Substitutions in a minibinder against a Micrococcaceae minor capsid protein

The target is a minor capsid protein from Micrococcaceae, or possibly one domain of it.

Target sequence: MGFQIDLLTGIAAHLHAGNVGMWSPTNVYGVDDVAITIDQLPIGSEGTPKGPDKAIAMTLYPVTDSGSTDSVIGMQLRIRGARNNRATVKDIADRAFDALHDLQAVDLGGIPLVRAWRQSGANLPPDDNNRQHASENYYLQVTRTGTNRRD

Starting minibinder: MSRYEHLTAAELARLVRAIIRNARPSSRPSGDKDHVDIDSDGMTPEEKALLARYYEAPGFDDYSPAEQELQIIIGSGAFLPLLRALLERLS

In silico complex, binder last:
């Protein structure tokens, strides 16, 4: 697996172990799960069969590359709450914060994490199914070697 | 015909003004005074739509250079007083 998928998988496992949500490597979720997904939120209860409305989609973006071992990687958590319940998105965001903010000196998917911290957040308008959204952005300082390091 | 989902320069300018006006100290108990969050509840419907469109981009490859800088600056309380002062002078 490449660097980004290894990091995302490690973070997903960490959030699952911290009871923030459910990580399913096979992408199978129950309607009451808080689904942890990569890049895209699942369809939710409007789907056939019905999927989970509560979800966290994780997306990485670069912030700083020094050209050596230290990089700061941005991670957006796009969080969706339950229908007609603004509090559920806040509860999920708080659990994610407890699991991620000031996390230090751990291995995520084989990648050494120096430190993670919450950088920013935004509450977002509800979607067409009246589910609240939020963006919770974390910075991850990781050890990553240069371009000739492989796999 | 462009199929861009990114904001035009005018849309981005309106969004930046809305963010500056609606940035609030973080409610986290950390005491980080340089940390701010965006509160969209006070935004107009147009501003809310711009904010939602901005955050729908899946990564940096979908942002313009100006949008990429905005993502990096969001959350930095250190620049917020300066930006507010500049905004007031442009009003």
């Amino acid at each position: 697996m490449g660097f980004q998928i290894d990091l995302l998988t490690g973070i997903a496992a960490h959030l699952h172990a911290g009871n923030v949500g459910m990580w399913s490597p096979t992408n199978v979720y129950g309607v009451d799960d808080v689904a942890i997904t990569i890049d895209q939120l699942p369809i939710g209860s409007e789907g056939t069969p019905k999927g989970p409305d509560k979800a966290i989609a994780m997306t990485l973006y670069p912030v700083t590359d020094s050209g050596s071992t230290d990089s700061v990687i941005g991670m957006q958590l796009r969080i969706r709450g339950a229908r007609n319940n603004r509090a559920t998105v806040k509860d999920i965001a708080d659990r994610a914060f407890d699991a991620l903010h000031d996390l230090q000196a751990v291995d995520l998917g084989g990648i050494p994490l120096v430190r993670a911290w919450r950088q920013s957040g935004a509450n977002l308008p509800p979607d067409d199914n009246n589910r609240q959204h939020a963006s919770e952005n974390y910075y991850l300082q990781v050890t990553r070697t240069g371009t000739n390091r492989r796999d | 015909m462009s199929r861009y989902e990114h904001l035009t320069a005018a849309e981005l300018a309106r969004l930046v003004r809305a963010i500056i006006r609606n940035a609030r100290p973080s409610s986290r108990p950390s005491g980080d005074k340089d940390h701010v969050d965006i509160d969209s509840d006070g935004m107009t419907p147009e501003e809310k739509a711009l904010l939602a469109r901005y955050y729908e981009a899946p990564g940096f490859d979908d942002y313009s250079p100006a949008e990429q800088e905005l993502q990096i600056i969001i959350g930095s309380g250190a620049f917020l007083p300066l930006l507010r002062a500049l905004l007031e002078r442009l009003s």

Nothing here is measured: every structure and every effect on binding is a computed prediction.

Design 1. The starting binder, our first incumbent, receives Ser27Glu, Ala52Val and Ile72Leu. Loop residue Ser27 has no lasting target contact, Ala52 in helix 2 rests on target Pro125, and Ile72 in helix 3 grazes target Gln119. After these substitutions, the binder shows a predicted gain in affinity. Glu27 forms a salt bridge with target Lys90, Val52 stays on Pro125, and Leu72 reaches target Tyr61. Binder Pro29 also settles against target Phe97. Charge pairing and added hydrophobic contact could both help, but their shares cannot be separated. All three substitutions carry forward.

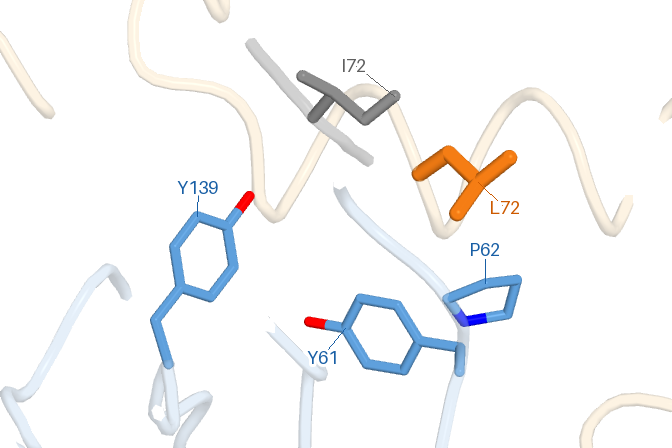
Ile72Leu beside target Tyr61, Pro62 and Tyr139, with the old side chain gray, the new one orange and target residues blue. Here and below, any dashes link polar atoms that lie close in one sampled model; the text follows the consensus of the predictions, so the two can differ.

Design 2. Ile38Gln and Asp39Gly alter a binder loop that runs along a target strand. Ile38 pairs its backbone with target Gly121 and Asn123 and lies against Ala122, while binder Asp39 hydrogen-bonds to Asn123. The predicted outcome for binding is a steep decline. No reliable bound arrangement emerges, so the new contacts are unknown. Branched isoleucine suits an extended backbone, whereas glycine adds flexibility and has no side chain to bond with, so the pair may loosen the strand pairing.

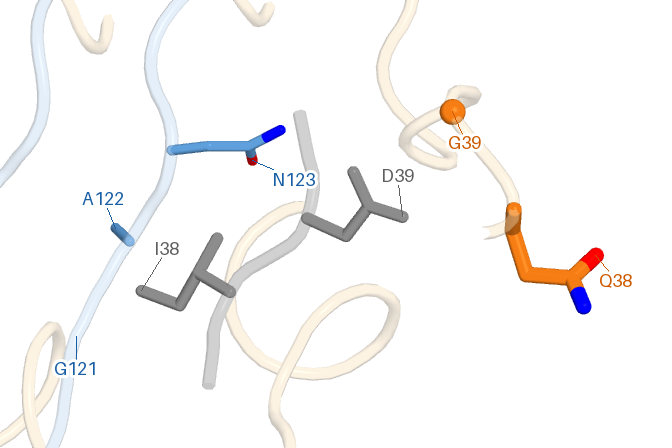
Ile38Gln and Asp39Gly, laid onto the incumbent's pose, near target Gly121, Ala122 and Asn123.

Design 3. Ile38Thr changes the same strand-pairing residue over target Ala122, and Gly77Glu replaces a loop glycine that brushes target Gln119. In predicted binding, this variant is impaired. Thr38 keeps the backbone bonds and the Ala122 contact, and Glu77 finds no steady partner. Elsewhere some contacts form, while binder Gln71 loses its hydrogen bond to target Asn137. Threonine's smaller hydrophobic surface or the loss of glycine's flexibility could be responsible.

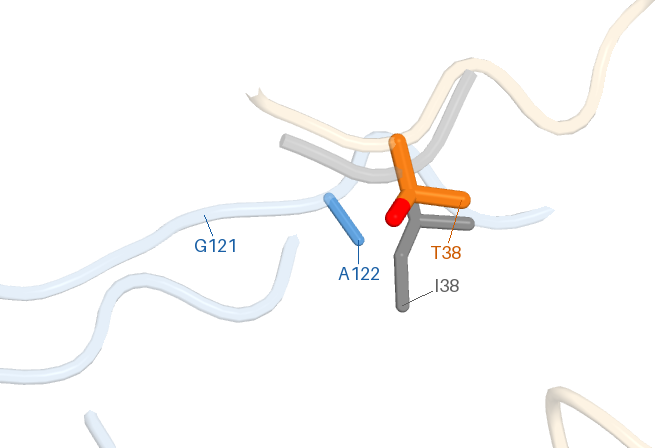
Ile38Thr beside target Gly121 and Ala122.

Design 4. The substitutions are His35Ser, Phe60Asp and Gln71Met. In the binder's loops, His35 hydrogen-bonds to target Gln119 and touches Ser120, and Phe60 covers target Tyr61 and Pro62. Gln71, in helix 3, meets target Tyr61 and bonds to Asn137. The predicted change in binding is a large decrease. The binder docks differently, with Ser35 and Met71 only skimming the target. Asp60 touches target Thr59 and lies near the like-charged target Asp39. Trading an aromatic ring for a repelled charge is a plausible cause, though the other substitutions may contribute.

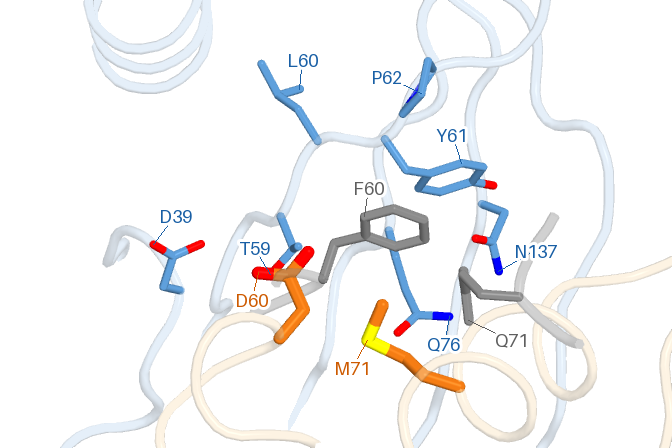
Phe60Asp and Gln71Met among target Asp39, Thr59, Tyr61, Pro62, Gln76 and Asn137.

Design 5. Tyr55Lys and Ile74Phe fall in helices 2 and 3. Tyr55 lies against target Gln76, Leu124 and Ser135, with a backbone hydrogen bond to Arg78, and the backbone of Ile74 bonds to target Ser120. With these substitutions, the binder is predicted to lose much affinity relative to the incumbent. The complex has no trustworthy pose. Lysine would replace a broad ring with a positive charge near target Arg78, and phenylalanine may fit poorly in the space isoleucine fills.

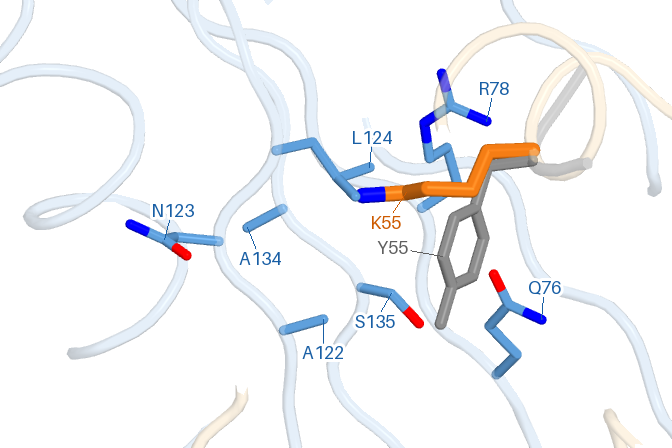
Tyr55Lys, laid onto the incumbent's pose, near target Gln76, Arg78, Leu124 and Ser135.

Design 6. Ser76Phe enlarges a helix 3 residue whose backbone hydrogen-bonds to target Tyr139. The computed outcome for binding is probably a decline. The binder takes another pose, in which Phe76 makes only glancing contact with target Gln119, Ser120, Asn137 and Tyr139. A bulky ring may prevent the close approach that a backbone bond requires.

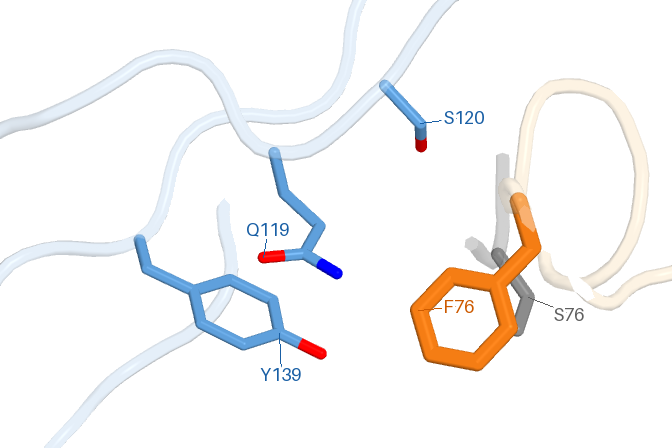
Ser76Phe, with the old binder laid onto the new pose, near target Gln119, Ser120 and Tyr139.

Design 7. Gln71Phe replaces the helix 3 glutamine that touches target Tyr61 and hydrogen-bonds to Asn137. Predicted binding for this variant is greatly improved. Phe71 gives up that bond and lies against target Tyr61 and Gln76. Binder Ser40 gains contact with target Leu124 and Pro125, and binder Gly75 switches its backbone bond from target Gln119 to Ser120. As the only substitution, Phe71 earns the credit, perhaps because its ring helps this particular incumbent seat itself on the target's sheet. It carries forward.

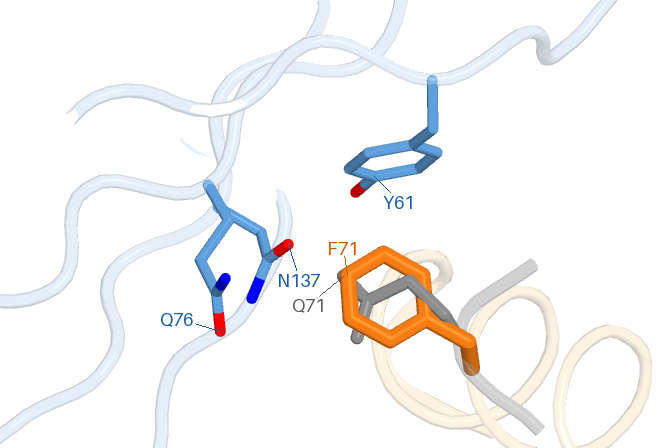
Gln71Phe beside target Tyr61, Gln76 and Asn137.

Design 8. Asp39Glu lengthens the binder side chain that bonds to target Asn123, and Tyr55Arg replaces the ring lying on target Gln76, Leu124 and Ser135. The computed binding change is a sharp decrease. In a different pose, Glu39 has no steady partner, while Arg55 bonds to the backbone of target Pro125 and touches Asp127 and His133. Together with design 5, this suggests that a long cation cannot stand in for Tyr55, although neither design changes that position alone.

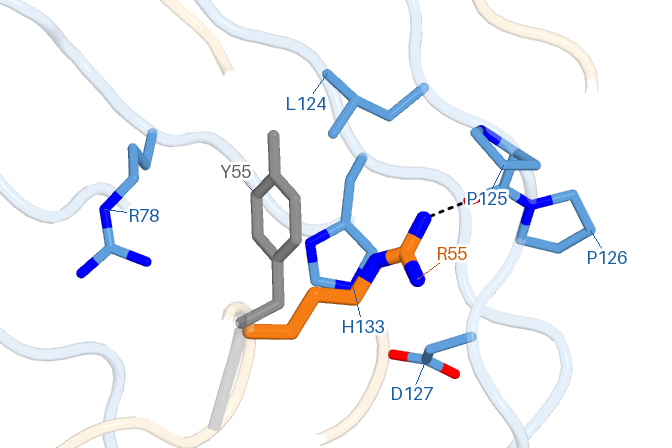
Tyr55Arg, with the old binder laid onto the new pose, near target Arg78, Leu124, Pro125, Asp127 and His133.

Design 9. Gly59Ser changes a loop residue that grazes target Thr59, and Leu72Arg changes the helix 3 residue resting on target Tyr61. After this pair, the binder shows a modelled gain in affinity over the incumbent. Ser59 touches target Asp39, and Arg72 lies on target Pro62. Binder Pro58 now meets target Gln40, and binder Asp41 trades its salt bridge with target Arg86 for a hydrogen bond to Asn123. Serine may steady the loop, and arginine's long hydrocarbon stem can pack against proline, but neither effect is isolated. Both substitutions join the incumbent.

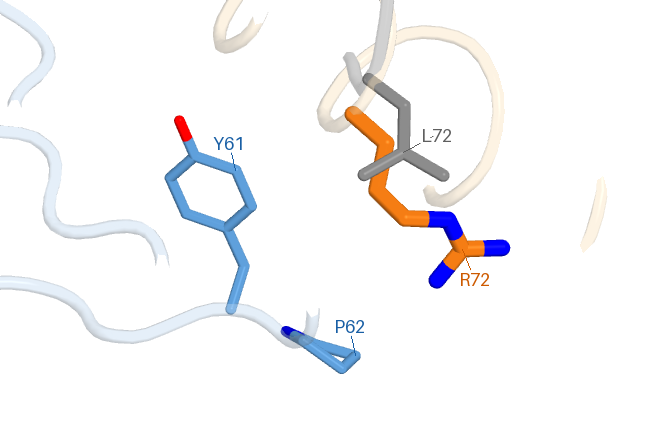
Leu72Arg beside target Tyr61 and Pro62.

Design 10. Ile74Val trims one carbon from the helix 3 residue whose backbone bonds to target Ser120. The predicted outcome for binding is a large decline. Val74 keeps that bond, yet binder His35 loses its hold on target Gln119, and binder Pro58 leaves target Gln40. The residue's own contacts do not explain the result. Isoleucine may support the binder's internal packing and so position these loops.

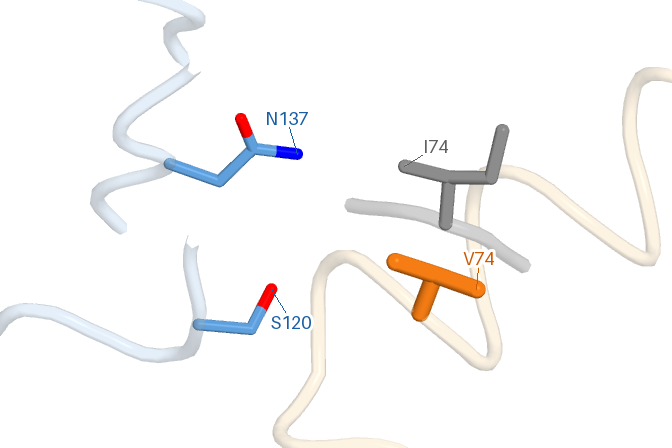
Ile74Val near target Ser120 and Asn137.

Design 11. Ser40Asp, Pro58Lys and Ile74Thr come together. Loop residue Ser40 hydrogen-bonds to target Asn123 and touches Leu124 and Pro125, Pro58 rests on target Gln40, and Ile74 has its backbone bond to target Ser120. In modelled binding, the variant is severely impaired. Lys58 and Thr74 retain the old contacts. Asp40 still touches Leu124 and Pro125, but both it and binder Asp41 lose their bonds to Asn123. A charge may be unwelcome on this hydrophobic patch, though design 10 suggests that shrinking Ile74 could be enough.

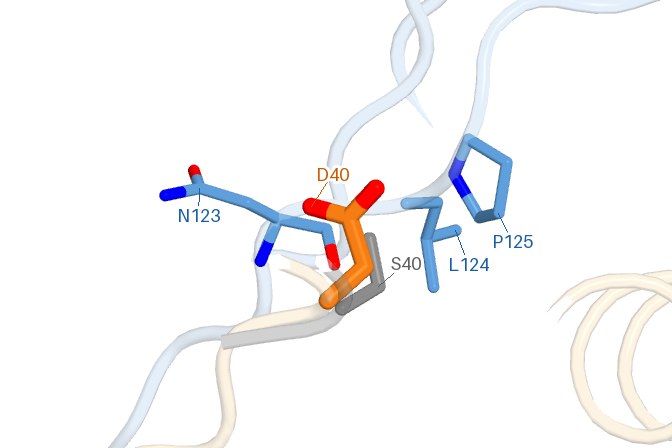
Ser40Asp beside target Asn123, Leu124 and Pro125.

Design 12. The substitutions are Lys48Trp, Tyr55Phe and Ser76Val. In helix 2, Lys48 leans on target Pro125, and Tyr55 contacts target Arg78, Leu124 and Ser135. The backbone of binder Ser76 now bonds to target Gln119. The predicted change in binding is a large decrease. The old contacts survive, and Trp48 adds target Pro126, Phe55 adds target Gln76, and Val76 adds a backbone bond to target Tyr139. These contacts offer no explanation, and they show that touching more of the target need not improve a prediction.

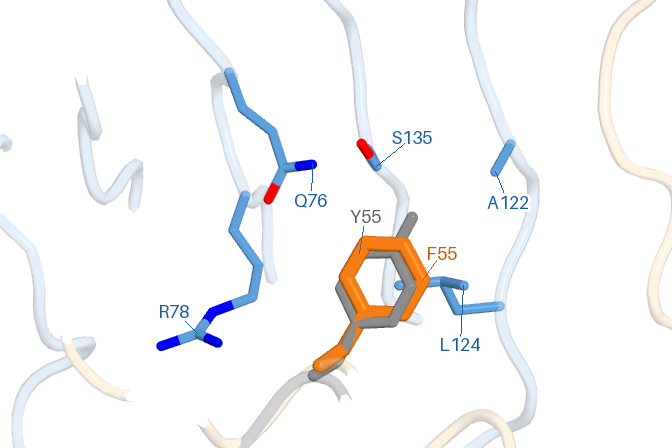
Tyr55Phe among target Gln76, Arg78, Ala122, Leu124 and Ser135.

Design 13. Val52Ala and Glu56Ala shorten two helix 2 side chains. Val52 sits on target Pro125, while Glu56 has no persistent target contact. After these substitutions, the binder shows a large predicted loss in affinity. Ala52 no longer holds Pro125, and Ala56 just brushes target Gln40. The pose shifts, bringing new contacts with target Gly121 but taking binder Arg28 and Pro29 off target Phe97. Valine's extra bulk probably helps seat the helix, which agrees with design 1, though a role for Glu56 remains possible.

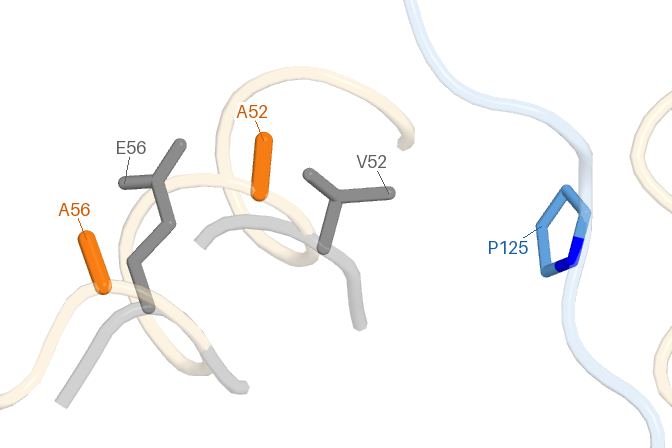
Val52Ala and Glu56Ala, with target Pro125.

Design 14. Phe71Gln restores the original residue in place of the ring on target Tyr61 and Gln76, and Ala78Val alters a loop residue with no steady target contact. The predicted outcome for binding is essentially no change. Gln71 touches Tyr61 and regains its bond to target Asn137, while Val78 remains unengaged. The advantage of phenylalanine in design 7 therefore seems to depend on context, and Ser59 and Arg72 may have made it redundant. The incumbent stays.

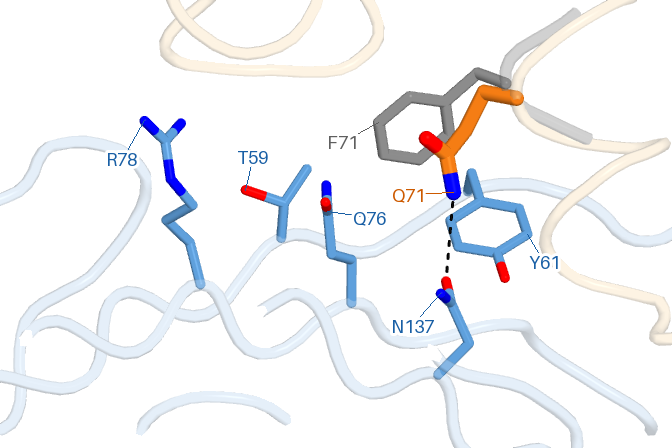
Phe71Gln among target Thr59, Tyr61, Gln76, Arg78 and Asn137.

Design 15. Phe71Met alone replaces the ring lying on target Tyr61 and Gln76. In predicted binding, the variant is about unchanged. Met71 touches the same residues, so a flexible hydrophobic chain apparently serves as well as an aromatic one here. This also points suspicion in design 4 toward His35Ser and Phe60Asp, although the background differs. The incumbent keeps Phe71.

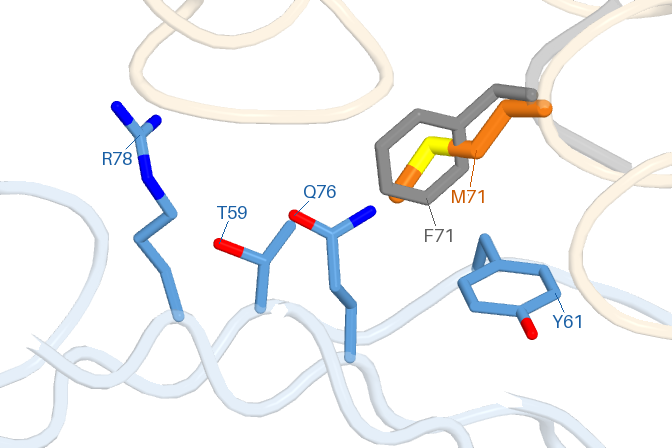
Phe71Met among target Thr59, Tyr61, Gln76 and Arg78.

Design 16. Val36Tyr enlarges a loop residue that skims target Ser120, and Phe71Gln again removes the ring from target Tyr61 and Gln76. The predicted change in binding is negligible. Tyr36 only grazes target Gln119, Ser120 and Gly121, and Gln71 again touches Tyr61 and bonds to Asn137. Position 36 seems to offer a larger side chain little to grip. Neither substitution is kept.

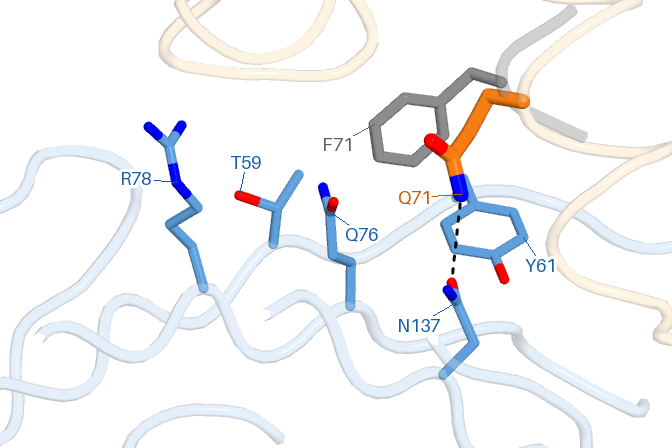
Phe71Gln beside target Thr59, Tyr61, Gln76, Arg78 and Asn137.

The best overall is design 9, which carries Ser27Glu, Ala52Val, Gly59Ser, Gln71Phe and Ile72Arg relative to the start. It is predicted to bind far better than the starting binder, with a confidently modelled interface.

Final sequence: MSRYEHLTAAELARLVRAIIRNARPSERPSGDKDHVDIDSDGMTPEEKALLVRYYEAPSFDDYSPAEQELFRIIGSGAFLPLLRALLERLS

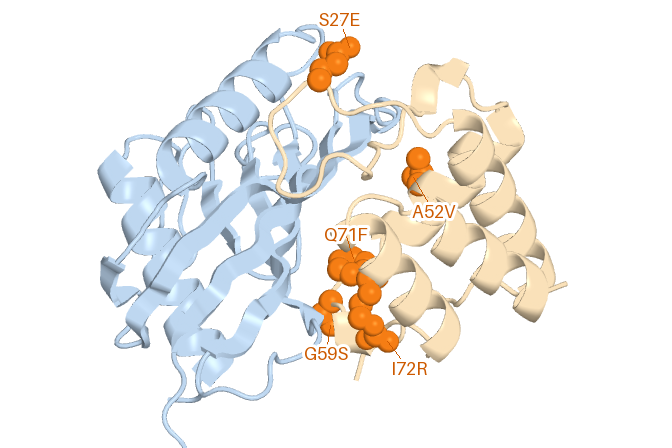
The final complex, with the target pale blue, the binder pale orange and side chains that differ from the start as orange spheres.

The predictions favor a binder that pairs with the target's strand from Arg118 to Asn123. Binder Ile38 supplies backbone bonds and a branched hydrophobic side chain, flanked by polar partners: His35 for target Gln119, Asp37 for target Arg118, and Asp39, Ser40 and Asp41 for target Asn123. Nearby, binder Arg28 forms a salt bridge with target Asp94 and joins Pro29 against target Phe97.

On the target's hydrophobic patches, the predictions favor binder Leu51, Val52 and Tyr55 around target Leu124 and Pro125, and binder Phe60 on target Tyr61 and Pro62. Binder position 71 also covers Tyr61, and with Ser59 and Arg72 present it accepts phenylalanine, methionine or glutamine. Where helix 3 bonds through its backbone to target Gln119 and Ser120, the preference is for isoleucine at binder position 74 and probably a small residue at 76.

The clearest thing to avoid is shrinking Ile74. Less certainly, because they appear only in combinations, the predictions disfavor a cation at binder position 55, an acid at 40 or 60, and substitutions at 38 and 39, where the binder pairs with the target's strand.